Side-chain replacements in a minibinder against a STAS/SEC14 domain-containing protein

Target, a STAS/SEC14 domain-containing protein from Bacteroidota (possibly a single domain of it): MNLYKNEFKNFDGMIYLNDEKVCIIYLKQKTTAYIAVEGFVDSATVRKLMMKTVELCSKMNVKSLLVDSSKLEVLRDEDVKWILQEVYPRFKLLPLKKIAYIKPGNTFGEISMKKLIPKNTSREFKQFSCIEEAEKWTYKSFNKINSSL

Starting minibinder, 93 residues: MVKEETFNVDDFKVKIVIFDDGGIYVKVYDKESKSVMFQLLIQDGQVEVRSNGKKVKDEKVRKKFLERAKKLKNTEEDIEEFGEYVAEEFKKL

The site is formed mainly by target loop residues K21, F40, V41, D42, E73, V74, R76 and N106, together with S43, D77, E78, T107, F108 and I111 in helices. It mixes aromatic and aliphatic side chains with charges of both signs, and the binder faces it with its β-strands and their connecting loops. All structures and binding changes described here come from computational prediction, not from measurement. Each variant is built on and compared with the parent, the best design up to that point, and every replacement is in the binder.

The first variant, E4→R + Q39→L, comes out behind the starting design in the prediction. In the parent, binder E4 on the first strand forms a salt bridge with target K21, and binder Q39 on the fourth strand lies against target F108. The variant cannot be placed on the target with confidence, so its contacts are unknown. Arginine would put a positive charge beside a lysine, a plausible cause of the loss, but the leucine may also contribute. Neither replacement is kept.

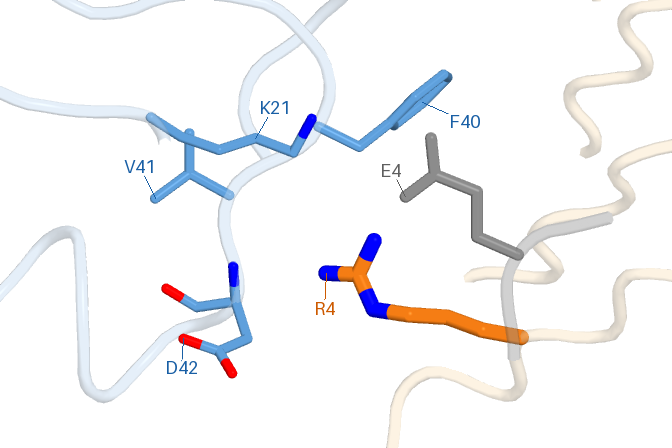
E4→R near target K21, F40, V41 and D42, with the old side chain in gray, the new one in orange and target residues in blue. Here and below, any dashes link polar atoms that lie close in one sampled model; only those that persist from model to model count as bonds in the text.

S33→T + Q39→D comes out ahead in the prediction and becomes the parent. Binder position 33 lies in a loop and has no lasting contact with the target as either residue. D39 rests against target F108, as the glutamine did. Elsewhere, binder K15 gains packing and a salt bridge with target E73, while binder Y25 loses its hydrogen bond to that glutamate. The gain may reflect this rearrangement around E73, although it cannot be assigned to either replacement alone.

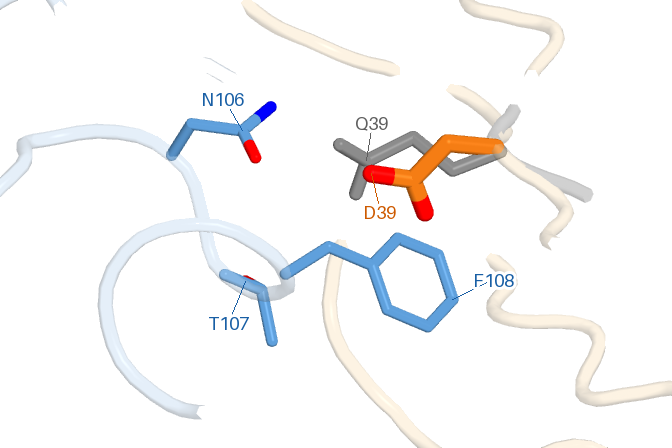
Q39→D beside target N106, T107 and F108.

G23→S puts the design far ahead of its parent in the prediction and is carried forward. The glycine, on the third strand, makes no stable contact, and the serine only grazes target R76. The larger changes lie elsewhere: binder V2 now packs against target V41 and D42, and binder M1 forms a backbone hydrogen bond with D42, while binder K15 and Y25 give up contacts with target E73. Serine is less flexible than glycine and generally better suited to a strand, so it may steady the sheet and adjust how it sits on the target. Its own slight contact seems too little to explain the gain.

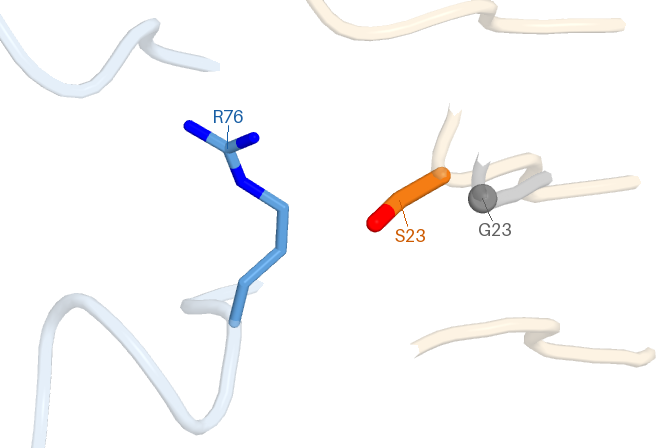
G23→S near target R76.

With D20→E + I79→K, the design comes out ahead in the prediction, and both replacements enter the parent. Binder loop residue D20 forms a salt bridge with target R76 but also sits close to the like charge of target D42. Glutamate, longer by a methylene group, keeps the salt bridge, packs against D42 and hydrogen-bonds to both the side chain and the backbone of target S43. The backbone bond between binder M1 and D42 is lost. Position 79, in the binder's second helix, stays clear of the target before and after. The added reach of E20 is the likelier explanation, though the two replacements are not tested separately.

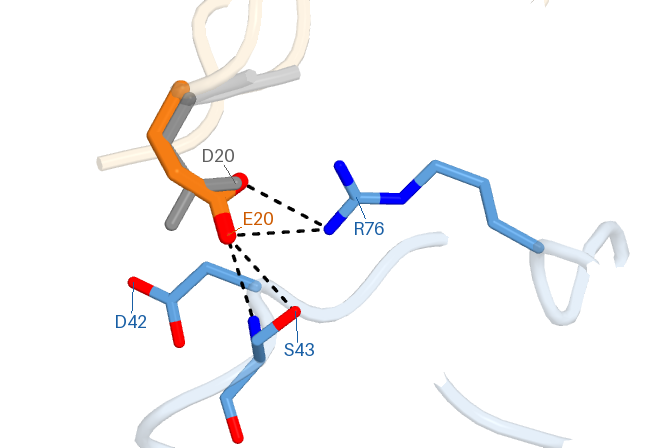
D20→E among target D42, S43 and R76.

Y25→V falls far behind in the prediction and is not retained. From the third strand, the binder's tyrosine packs against target F40, V74 and F108, whereas valine reaches only F40. Binder L41 also loses contact with V74. Binder M1 regains its bond to target D42 and binder D21 packs against target R76, but binder E20 now lies near the like charge of D42. Because this is a single replacement, the loss can be traced to position 25. Valine is hydrophobic and suits a strand, yet it appears too small to span the nonpolar surface covered by the ring.

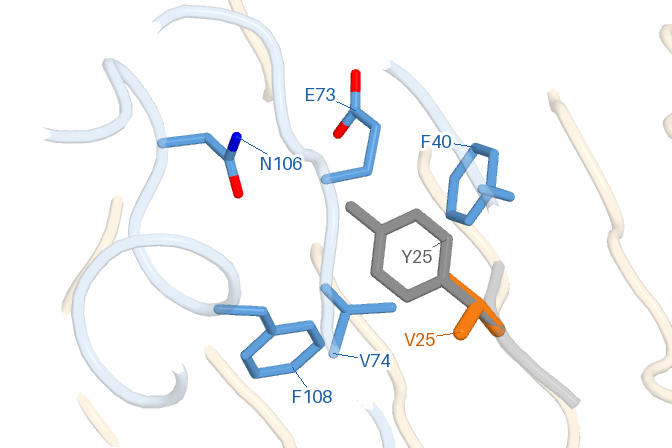
Y25→V with target F40, E73, V74, N106 and F108.

E89→F comes out about level in the prediction, and the parent stays as it is. Neither side chain at this position in the binder's second helix engages the target, which is consistent with so large a chemical change having so little effect.

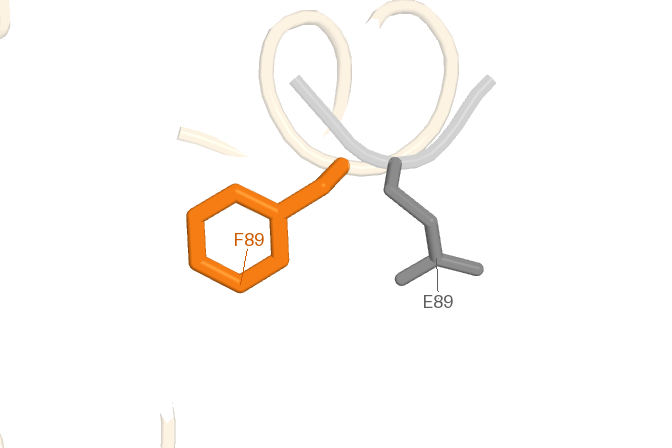
E89→F, with no target residue close enough to be drawn.

For K55→E, the prediction is essentially unchanged, and the lysine is kept. This binder loop position has no persistent target contact with either charge, so the reversal presumably has nothing nearby on the target to act on.

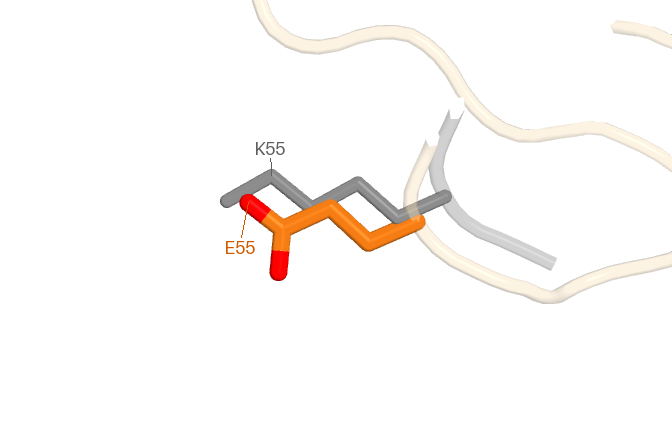
K55→E, with no target residue near enough to appear.

D44→K finishes roughly even with the parent in the prediction and is not adopted. Binder D44 sits in a loop near target D77, another acid. Lysine removes that pairing, packs against target E78 and forms a salt bridge with it. The contacts look more favorable and do not account for the tie. One possibility is that water screens the charges at this loop, leaving little to gain from matching them.

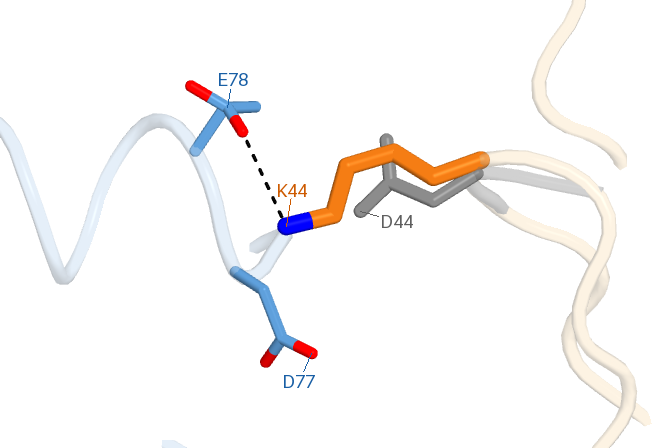
D44→K beside target D77 and E78.

S35→K + A87→V leaves the design neither ahead nor behind in the prediction, so the parent is retained. Binder position 35 is in a loop and position 87 in the second helix. Neither holds a contact with the target before or after, and the added charge and bulk appear to be tolerated there.

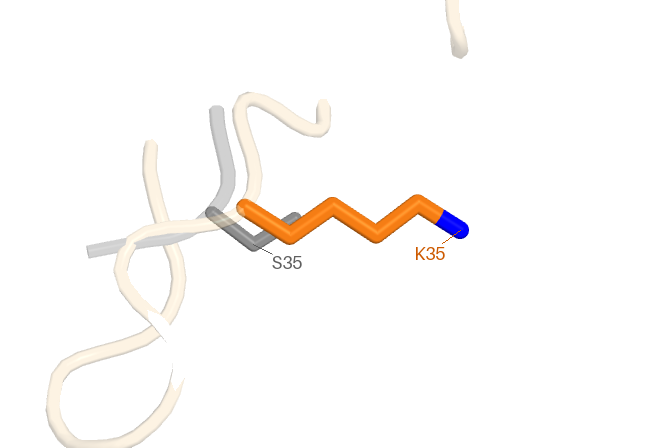
S35→K, with no target residue within drawing range.

K27→L + L40→F comes out far behind in the prediction and is discarded. In the parent, binder K27 on the third strand forms a salt bridge with target E73, and binder L40 on the fourth only brushes target F108. No reliable bound arrangement emerges for the variant. Leucine cannot pair with the glutamate, and a bulkier residue at binder position 40 could disturb the binder's own packing. Either or both may be responsible.

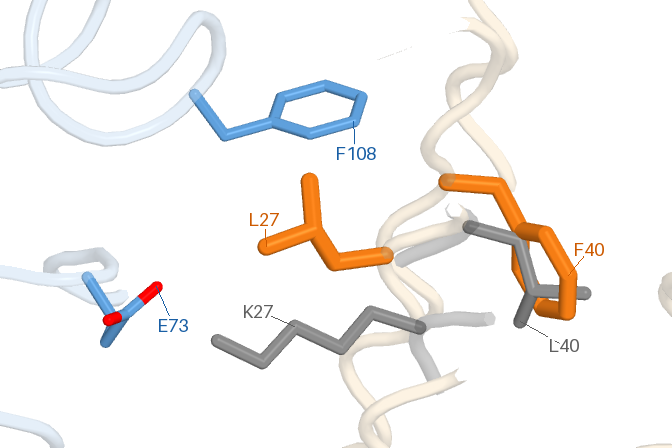
K27→L + L40→F with target E73 and F108.

F19→L + L40→I ends up well behind the parent in the prediction, and neither change is kept. Binder F19, on the second strand, lies against target F40, V74 and R76, while binder L40 has only its marginal contact with F108. The variant's position on the target is too uncertain for contacts to be read. An aromatic ring offers a broad face to both nonpolar side chains and arginine, which leucine may not reproduce. However, binder position 40 changes in both this variant and the previous one, so a requirement for leucine there is also possible.

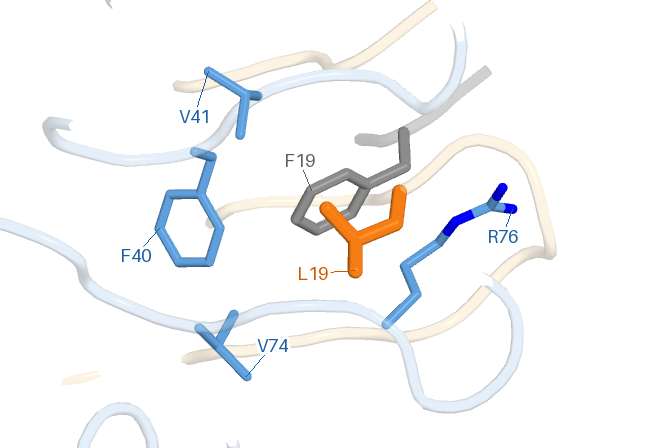
F19→L with target F40, V41, V74 and R76.

E48→D keeps pace with the parent in the prediction and is not carried forward. On the binder's fifth strand, the shorter acid still packs against target F108, although binder Y25 loses its contact with target V74. The exact length of this side chain seems to matter little.

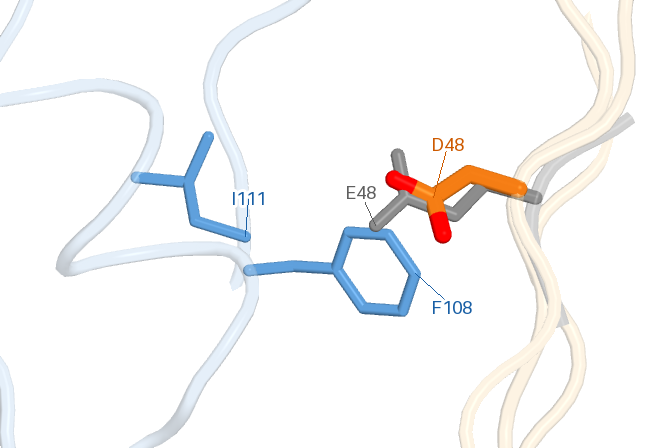
E48→D beside target F108 and I111.

The prediction places M1→S + F19→E far behind, and the parent stands. Binder M1 makes only a glancing contact with target D42, whereas binder F19 covers target F40, V74 and R76. The variant has no dependable binding mode. Glutamate could in principle pair with R76, but it would also bring a charge against the nonpolar F40 and V74. Loss of the ring is the more plausible cause and would fit the F19→L variant too, though neither variant isolates it.

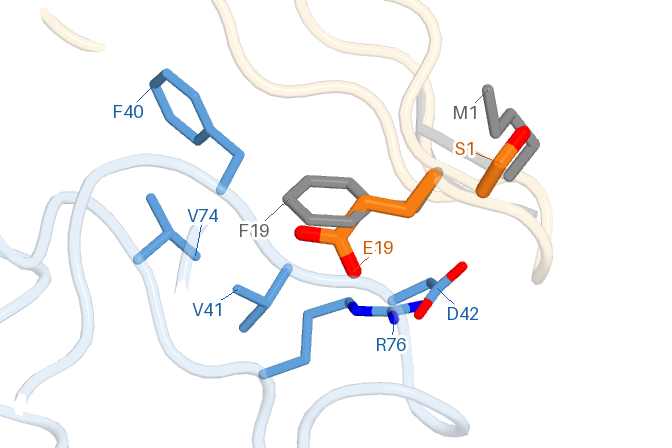
F19→E + M1→S, with the variant laid onto the earlier design's pose, near target F40, V41, D42, V74 and R76.

R50→F comes out about even in the prediction, and the arginine stays. Binder R50, on the fifth strand, packs against target T107 and F108. Phenylalanine keeps these contacts and reaches target I111 as well, but binder F19, Y25 and L41 all lose touch with target V74. Better packing at one end of the site may be offset by looser packing at its center.

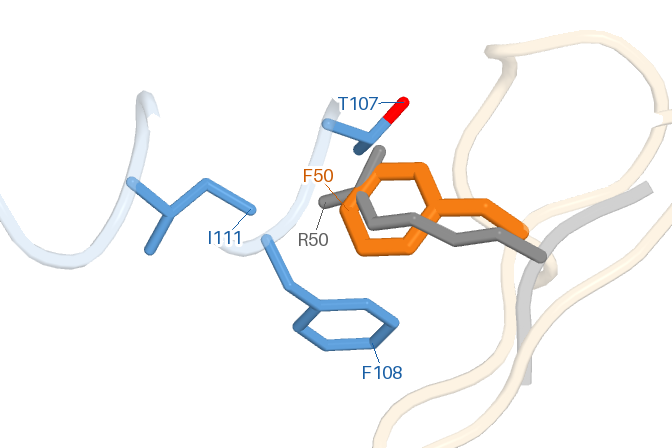
R50→F against target T107, F108 and I111.

D21→S + S23→G trails the parent by a wide margin in the prediction and is set aside. Binder loop residue D21 forms a salt bridge with target R76, while also lying near the like charge of target E78, and binder S23 lightly touches R76. The variant is not confidently positioned on the target. It undoes the replacement that earlier gave a large predicted gain, which could be enough to explain the result, so the separate value of the D21 salt bridge remains unknown.

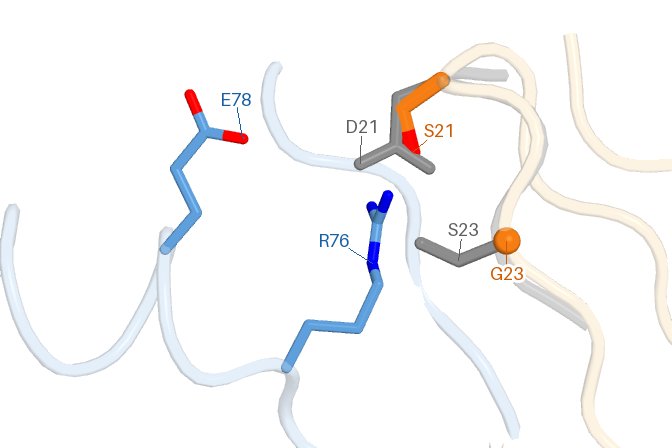
D21→S + S23→G, with the variant laid onto the earlier design's pose, near target R76 and E78.

E4→Q + K27→L lands far behind in the prediction and is not retained. In the parent, binder E4 pairs with target K21 and packs against target F40, and binder K27 pairs with target E73. The variant is modelled in a different pose, with Q4 against target M14 and hydrogen-bonded to the backbone of target I15, and L27 against target F11. The lost salt bridges may normally help to orient the binder, and the contacts that replace them do not appear to compensate.

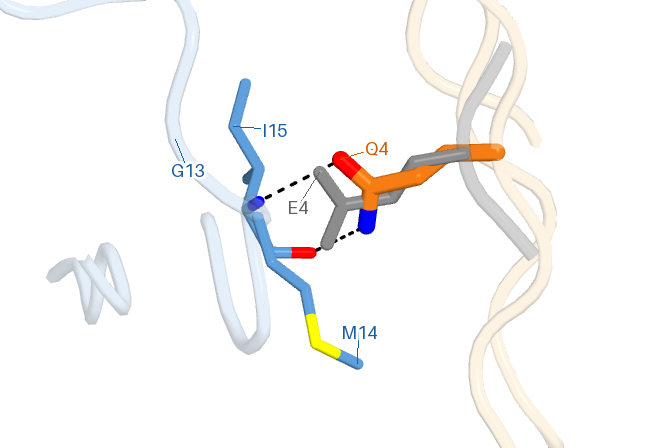
E4→Q, with the old binder laid onto the new pose, near target G13, M14 and I15.

With E4→Q + D39→F, the design comes out far behind in the prediction, and the parent is unchanged. Glutamine lacks the charge with which binder E4 pairs with target K21, and phenylalanine is much larger than the D39 that rests on target F108. The model gives no trustworthy placement from which to judge new contacts. Every variant lacking E4 falls behind, but so does each one with a hydrophobic residue at position 39, and these effects cannot be separated.

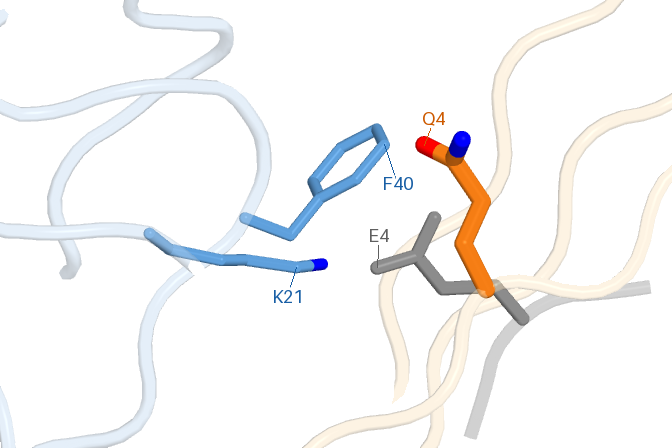
E4→Q near target K21 and F40.

The best design overall carries D20→E + G23→S + S33→T + Q39→D + I79→K. It comes out far ahead of the starting design in the prediction, and its interface is modelled with confidence.

Final minibinder: MVKEETFNVDDFKVKIVIFEDGSIYVKVYDKETKSVMFDLLIQDGQVEVRSNGKKVKDEKVRKKFLERAKKLKNTEEDKEEFGEYVAEEFKKL

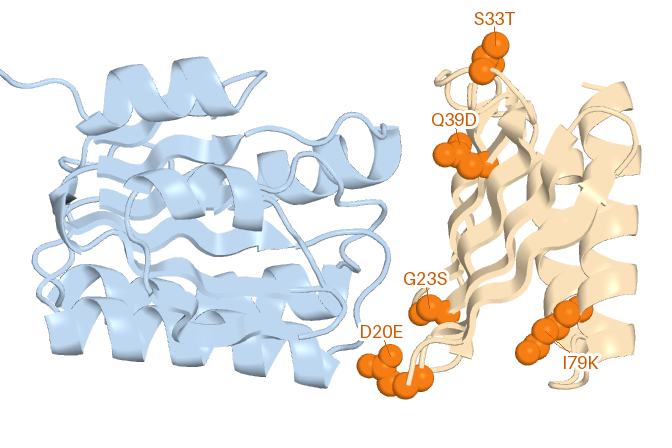
The whole final complex, with the target in pale blue, the binder in pale orange and the side chains that differ from the start as orange spheres.

Against this target, the predictions favor a sheet that covers target F40, V74 and F108 with large nonpolar side chains. Binder Y25 has the most direct support, followed by F19, with V2, V17 and L41 adding to the packing. They also favor serine over glycine at binder position 23, probably for its effect on the strand. Around this center, the preferred design matches the target's polar groups: binder E4 faces K21, K27 faces E73, E20 and D21 face R76, E20 also reaches S43, and Q43 hydrogen-bonds to D77. It has a small polar residue at position 39, next to target F108. Support for these charged and polar choices comes from paired replacements or from modelled contacts alone, and is less certain.

The predictions argue against shrinking Y25 to a small aliphatic residue and, more tentatively, against removing the ring at binder position 19, losing the charges at 4 and 27, placing a hydrophobic residue at 39 or altering L40. The replacements tried at binder positions 44, 48 and 50, and those away from the interface at 35, 55, 87 and 89, make little difference to predicted binding, even where they add an apparently favorable contact.